The starting design is a 65-residue minibinder that lays its first helix across a DUF3237 domain-containing protein from Chloroflexota, with support from a second helix and the adjoining loops. All structures and binding effects described here are computed, and none has been measured.

Target sequence: MPTIGLDCELILDGTGYFLKPGSYQMQQPRLRRATPRADGGLAYVDLGPGKRTWQLVILCFNELTRYDGTPTGLTGQQYRDTLRASYLASTGSTVLYSDPIGATAVTVHIDNYRETVLDLHTQQLALATGGPLALSYEVTIELLEG

Starting binder sequence: GKRLTNFVNNYSRLYLRQIKRVLKHADQFPSEEAVVETVADIIDDFIKDLEDIKEAYKKAPDFYN

Along the first helix, binder Asn6, Asn10 and Arg13 form hydrogen bonds with the target loop around Thr65. Binder Phe7, Tyr11 and Leu14 cover a largely nonpolar patch that includes target Pro21, Leu59 and Phe61, while binder Gln18 and Arg21 meet target Asp119 and Thr122. The loop that follows rests against the target helix bearing Leu125. The binder's second helix and tail close in on target Pro21.

The first variant, p.Phe63Ile, is predicted to be neutral. In the binder's tail, Phe63 lies against target Glu9 and Pro100, whereas isoleucine finds no lasting partner. These peripheral contacts appear to contribute little, and the starting design remains the running best.

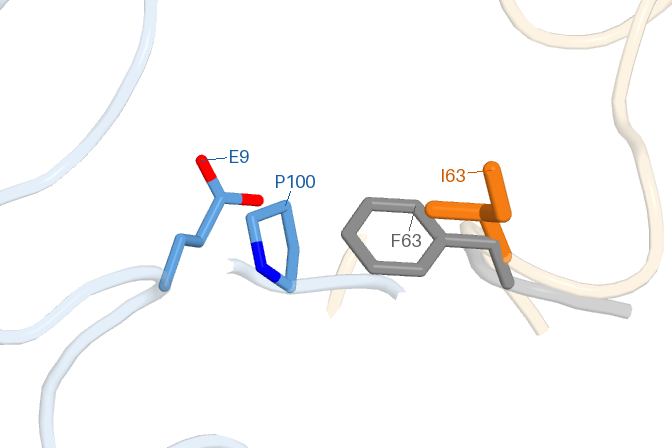
Binder p.Phe63Ile beside target Glu9 and Pro100, with the old side chain in gray, the new one in orange and target residues in blue. Here and below, any dashes link polar atoms that lie close in one sampled model; a bond that most other predictions lack is treated as absent in the text.

In the first helix, p.Leu14Val is predicted to impair binding. Leucine rests on target Phe61; valine keeps that partner and adds target Leu118 and Ser136. Elsewhere, binder Tyr11 gains a hydrogen bond to target Glu138, and binder Gln28 loses one to the backbone of target Leu125. The added contacts do not account for the setback, which may reflect valine's branching at the beta carbon, a shape that helices accommodate poorly. Leucine stays.

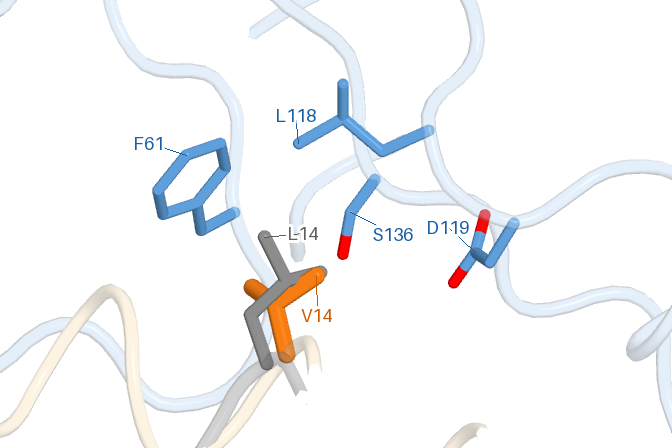
Binder p.Leu14Val among target Phe61, Leu118, Asp119 and Ser136.

The substitution p.Arg21Lys is predicted to leave binding about the same. Arginine, late in the first helix, forms a salt bridge with target Asp119 and hydrogen bonds with target Thr122, Gln123 and the Ala134 backbone. Lysine merely leans on Thr122. The elaborate polar network thus seems to bring little net benefit, though lysine offers no advantage and is not kept.

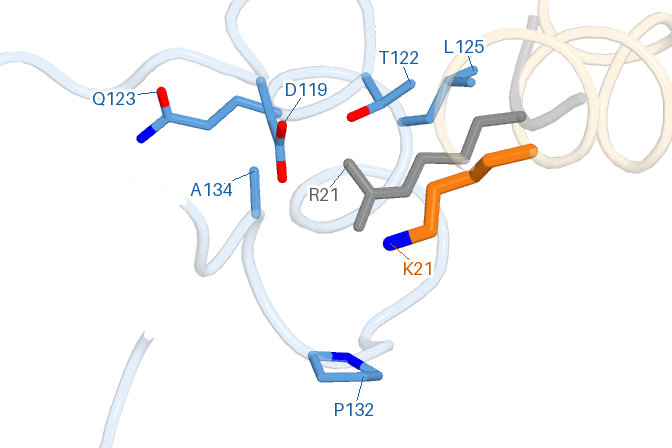
Binder p.Arg21Lys with target Asp119, Thr122, Gln123 and Ala134.

Back at binder position 14, p.Leu14Thr is predicted to be deleterious. Threonine only grazes target Phe61 and nearby residues, and new polar links, including a salt bridge from binder Arg17 to target Asp119, do not compensate. Threonine shares valine's short, beta-branched outline, which suggests that shape is the common difficulty. The running best is unchanged.

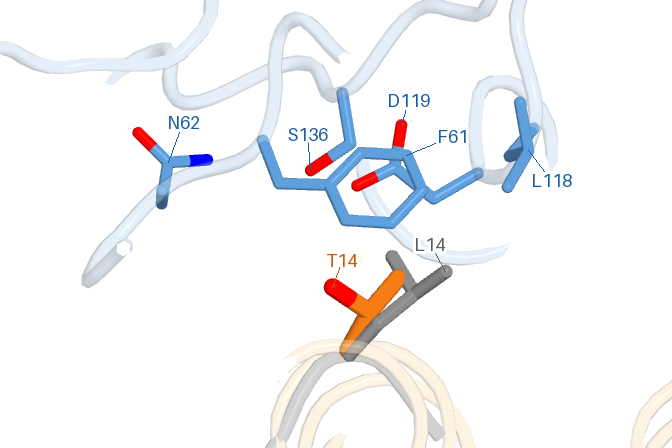
Binder p.Leu14Thr near target Phe61, Asn62, Leu118 and Ser136.

At the binder's amino end, p.Lys2Thr is predicted to be neutral. Lysine brushes target Tyr67, and threonine has no persistent contact. A position so marginal to the interface probably has little to lose, and the substitution is set aside.

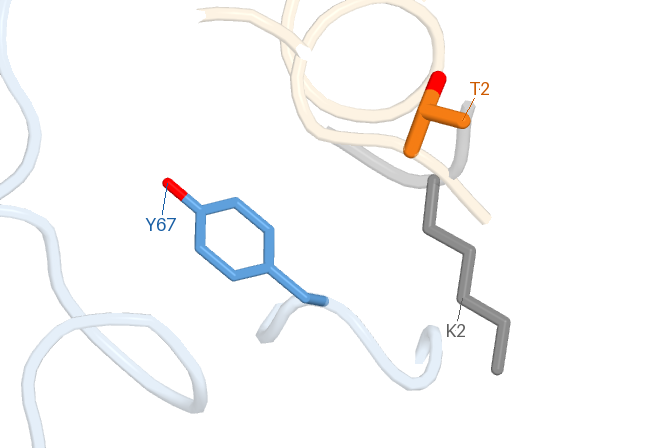
Binder p.Lys2Thr next to target Tyr67.

The paired substitutions p.Val22Ser + p.Ile42Gln are predicted to have no appreciable effect. Before and after, binder residue 22 in the first helix skims target Thr122 and Leu125, and binder residue 42 in the second skims Thr122. Binder Arg21 loses its salt bridge to target Asp119, another sign that this pairing is dispensable. Neither substitution is carried forward.

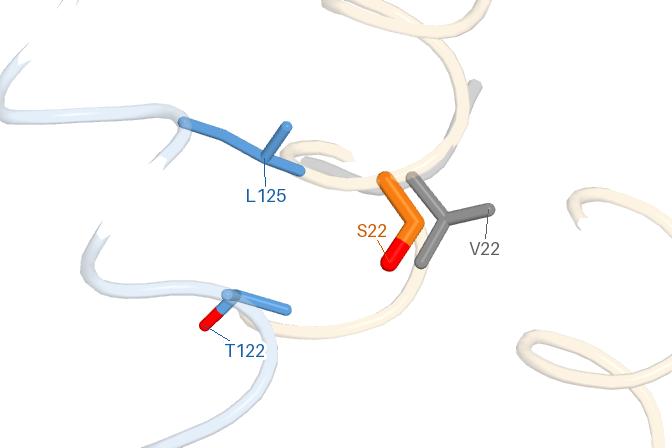
Binder p.Val22Ser facing target Thr122 and Leu125.

On its own, p.Val22Phe is predicted to impair binding. The ring presses against target Thr122 and Leu125, which valine scarcely reaches, but binder Gln18 loses its contact with Thr122 and binder Gln28 its hydrogen bond to the Leu125 backbone. Since the variant containing serine is tolerated, excess bulk that displaces neighbors is a plausible cause. Valine is retained.

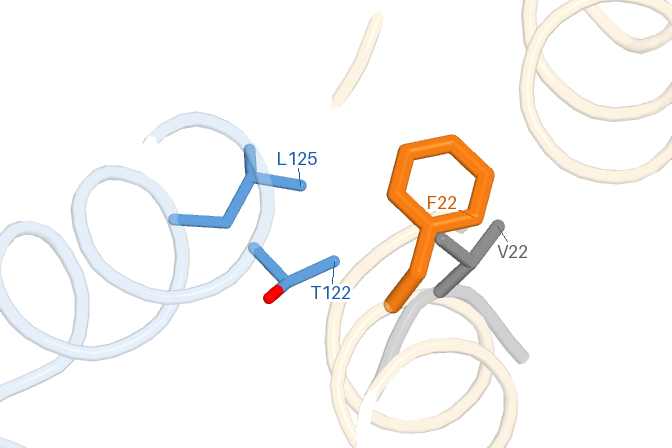
Binder p.Val22Phe facing target Thr122 and Leu125.

The substitution p.Arg21Leu is predicted to improve binding. Leucine gives up arginine's salt bridge and hydrogen bonds and settles against target Thr122, while binder Arg17 takes over the bond to the backbone of target Ala134. Lysine sheds the same network without benefit, so the gain may come from leucine itself, which favors helices and can meet threonine's methyl group without drawing a charge out of water. This variant becomes the running best.

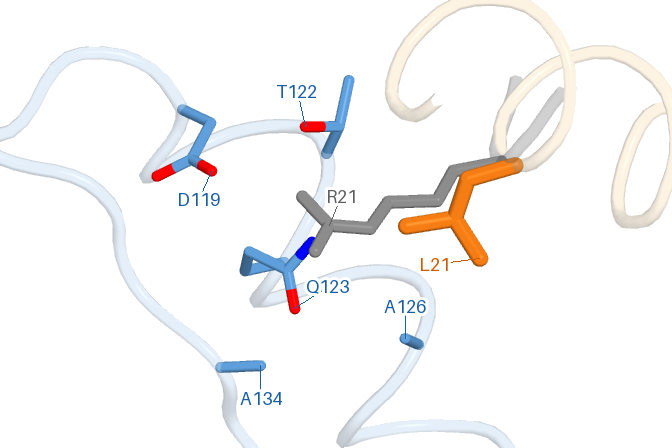
Binder p.Arg21Leu with target Asp119, Thr122, Gln123, Ala126 and Ala134.

On that background, p.Arg3Lys + p.Phe29His is predicted to be beneficial. Binder Lys3 lies along target Tyr67 as arginine does, and in the loop between the helices, binder His29 replaces phenylalanine against target Leu125. The unchanged partners leave the gain unexplained, and this comparison cannot assign it to either substitution. Both enter the running best.

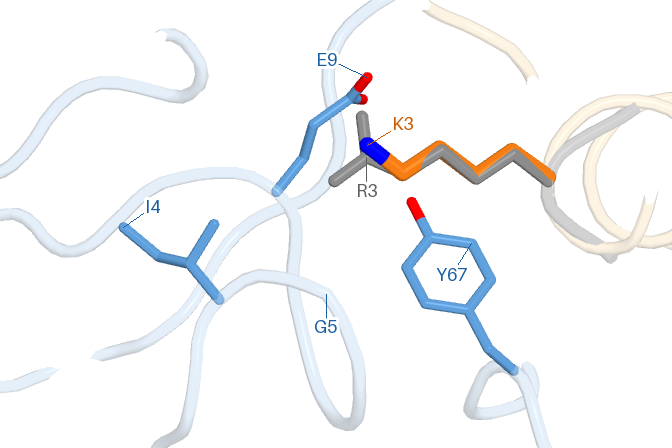
Binder p.Arg3Lys near target Ile4, Gly5, Glu9 and Tyr67.

In the binder's tail, p.Tyr64Leu is predicted to be neutral. Tyrosine contacts target Pro21 and hydrogen-bonds to the backbone of target Gly22; leucine maintains neither interaction, although binder Phe63 picks up target Ile101. Once more the tail seems able to surrender contacts cheaply. Tyrosine stays.

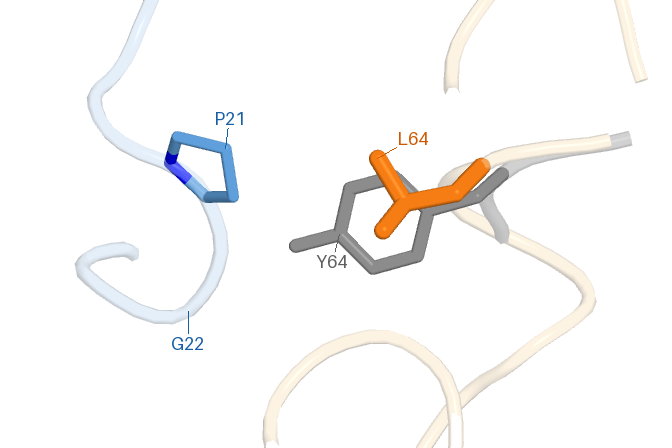
Binder p.Tyr64Leu beside target Pro21 and Gly22.

With p.Leu14His, binding is predicted to stay much as it is. Histidine preserves leucine's contact with target Phe61 and extends to target Leu118. Its tolerance suggests that this site does not demand a purely hydrophobic residue. Like leucine, and unlike valine or threonine, histidine has an unbranched beta carbon and carries its bulk farther out. The running best keeps leucine.

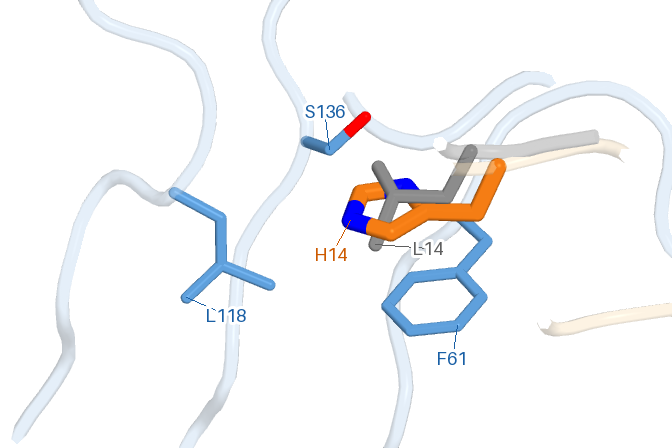
Binder p.Leu14His among target Phe61, Leu118 and Ser136.

One helical turn along, p.Gln18Ile is predicted to impair binding severely. Glutamine fits against target Asp119 and Thr122, but the isoleucine variant cannot be placed reliably on the target, so its contacts are unknown. A rigid, beta-branched hydrocarbon may be a poor match for a polar site that accepts a flexible amide. The substitution is rejected.

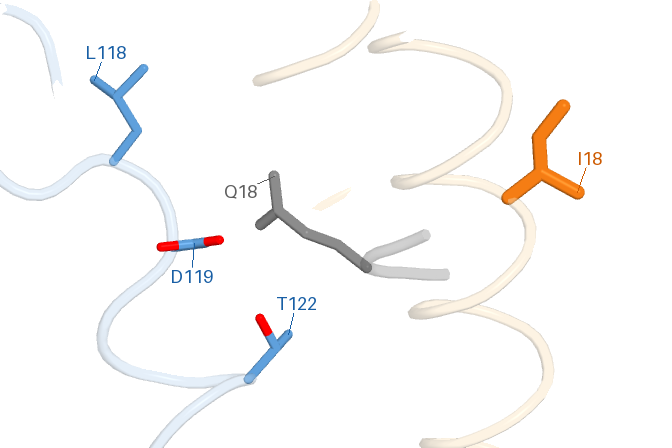
Binder p.Gln18Ile, laid onto the earlier design's pose, with target Leu118, Asp119 and Thr122.

At the neighboring position, p.Arg17Lys is predicted to be neutral. Arginine touches target Asn62, pairs with target Asp119 and hydrogen-bonds to the backbone of target Ala134. Lysine instead forms a salt bridge with target Glu63. With acidic partners available in either direction, one arrangement can apparently stand in for the other. Arginine remains.

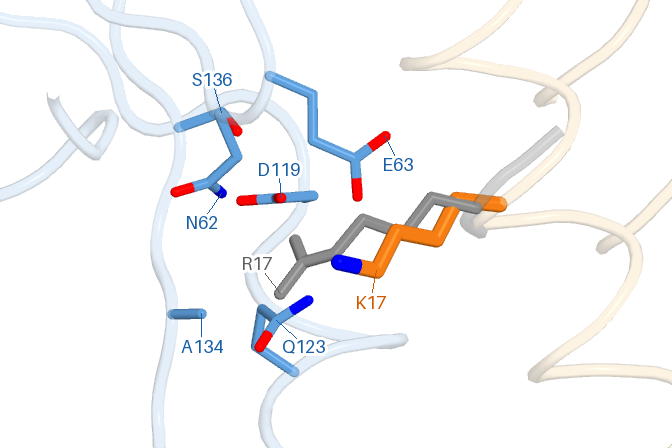
Binder p.Arg17Lys amid target Asn62, Glu63, Asp119 and Ala134.

Earlier in the first helix, p.Phe7Tyr is predicted to improve binding. Phenylalanine sits against target Glu9, Pro21 and Leu59. Tyrosine keeps the ring on Pro21 and Leu59, adds contact with target Phe18 and Leu19, and forms hydrogen bonds with Glu9 and the Leu19 backbone. Binder Lys3 also gains a salt bridge to Glu9. The hydroxyl probably helps by satisfying polar groups at the rim of a nonpolar patch, and Tyr7 joins the running best.

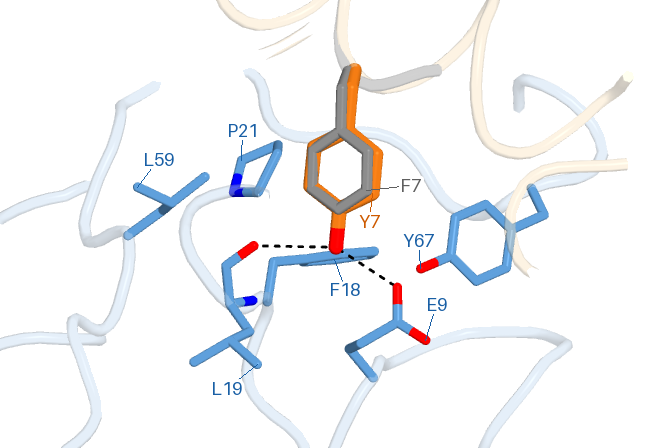
Binder p.Phe7Tyr with target Glu9, Phe18, Leu19, Pro21 and Leu59.

Lengthening the adjacent amide through p.Asn6Gln is predicted to be deleterious. Asparagine hydrogen-bonds to the side chain of target Thr65 and the backbone of target Thr65 and Arg66. Of these bonds, glutamine holds only the one to the Thr65 backbone, while lying against target Phe18 and Tyr67. Binder Lys3 also loses its salt bridge. The extra methylene seems to put the amide out of register with the loop, so asparagine stays.

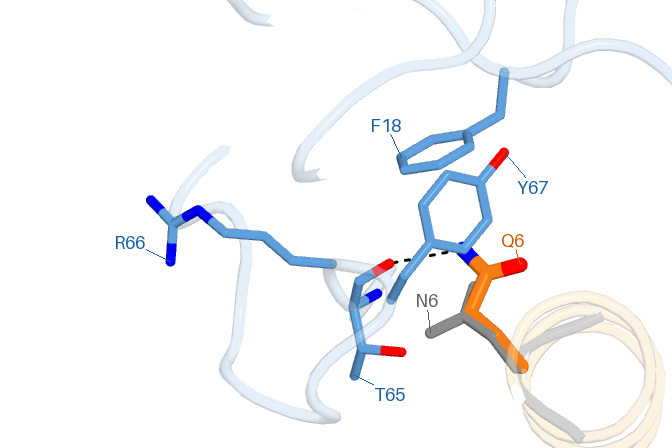
Binder p.Asn6Gln beside target Phe18, Thr65, Arg66 and Tyr67.

In the middle of the first helix, p.Arg13Ala is predicted to impair binding. Arginine hydrogen-bonds to target Thr65 and the backbone of target Glu63, whereas alanine makes only glancing contact with Glu63. Binder Tyr7 also parts from target Phe18. The cost is probably a looser hold on the target loop, and arginine is retained.

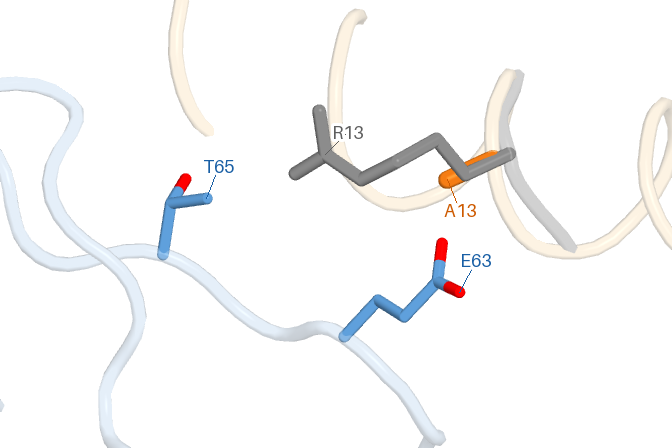
Binder p.Arg13Ala opposite target Glu63 and Thr65.

The tail substitution p.Phe63Tyr is predicted to be neutral. The ring stays against target Glu9 and Pro100 and gains a hydrogen bond to Glu9, but binder Lys3 loses its salt bridge to that same glutamate. Gain and loss may cancel, or the position may simply matter little, as the isoleucine variant suggests. Phenylalanine is kept.

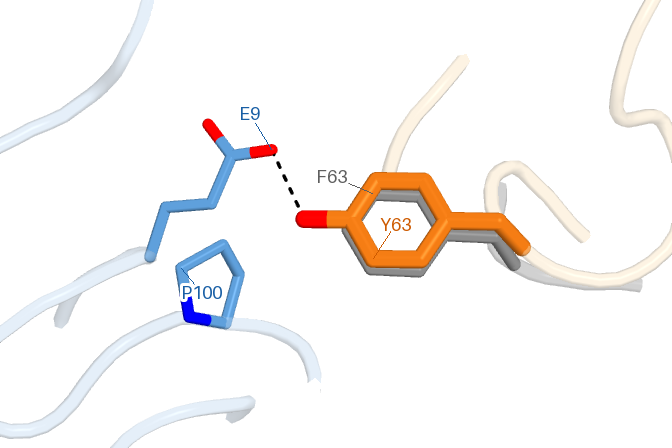
Binder p.Phe63Tyr beside target Glu9 and Pro100.

The reversion p.Lys3Arg is predicted to make little difference. Either side chain pairs with target Glu9 and lies along target Tyr67. Their equivalence hints that binder His29 supplies the earlier joint gain, although the arrival of binder Tyr7 has since altered the surroundings. Lysine remains.

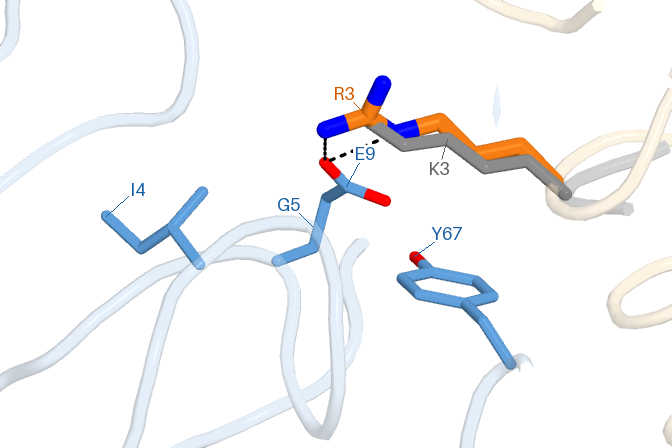
Binder p.Lys3Arg near target Ile4, Gly5, Glu9 and Tyr67.

The best design overall carries p.Arg3Lys + p.Phe7Tyr + p.Arg21Leu + p.Phe29His. It is predicted to bind far better than the starting design, and its interface is modelled with confidence.

Final binder sequence: GKKLTNYVNNYSRLYLRQIKLVLKHADQHPSEEAVVETVADIIDDFIKDLEDIKEAYKKAPDFYN

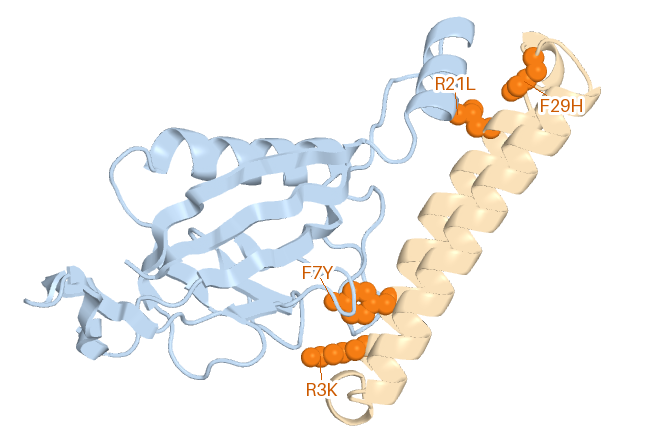
The whole final complex, with the target in pale blue, the binder in pale orange and side chains that differ from the start as orange spheres.

For this target, the predictions favor an interface carried by the binder's first helix. Binder Asn6 and Arg13 supply polar groups of suitable reach for the target loop around Thr65, accompanied by Asn10, which is untested. Tyrosine at binder position 7 combines a ring for target Pro21 and Leu59 with a hydroxyl for target Glu9 and the Leu19 backbone. Binder Tyr11, also untested, continues the aromatic cover toward target Phe61, where binder position 14 accepts leucine or histidine. Around target Thr122, the favored binder residues are glutamine at 18 and leucine at 21, the latter in preference to a positive charge.

Elsewhere the predictions allow more freedom. Lysine and arginine serve about equally at binder positions 3 and 17, histidine is a tentative preference at 29, and the tail tolerates each substitution tried. The changes to avoid in the binder are beta-branched residues at 14, a bulky ring at 22, a longer amide at 6, truncation at 13 and, above all, isoleucine at 18.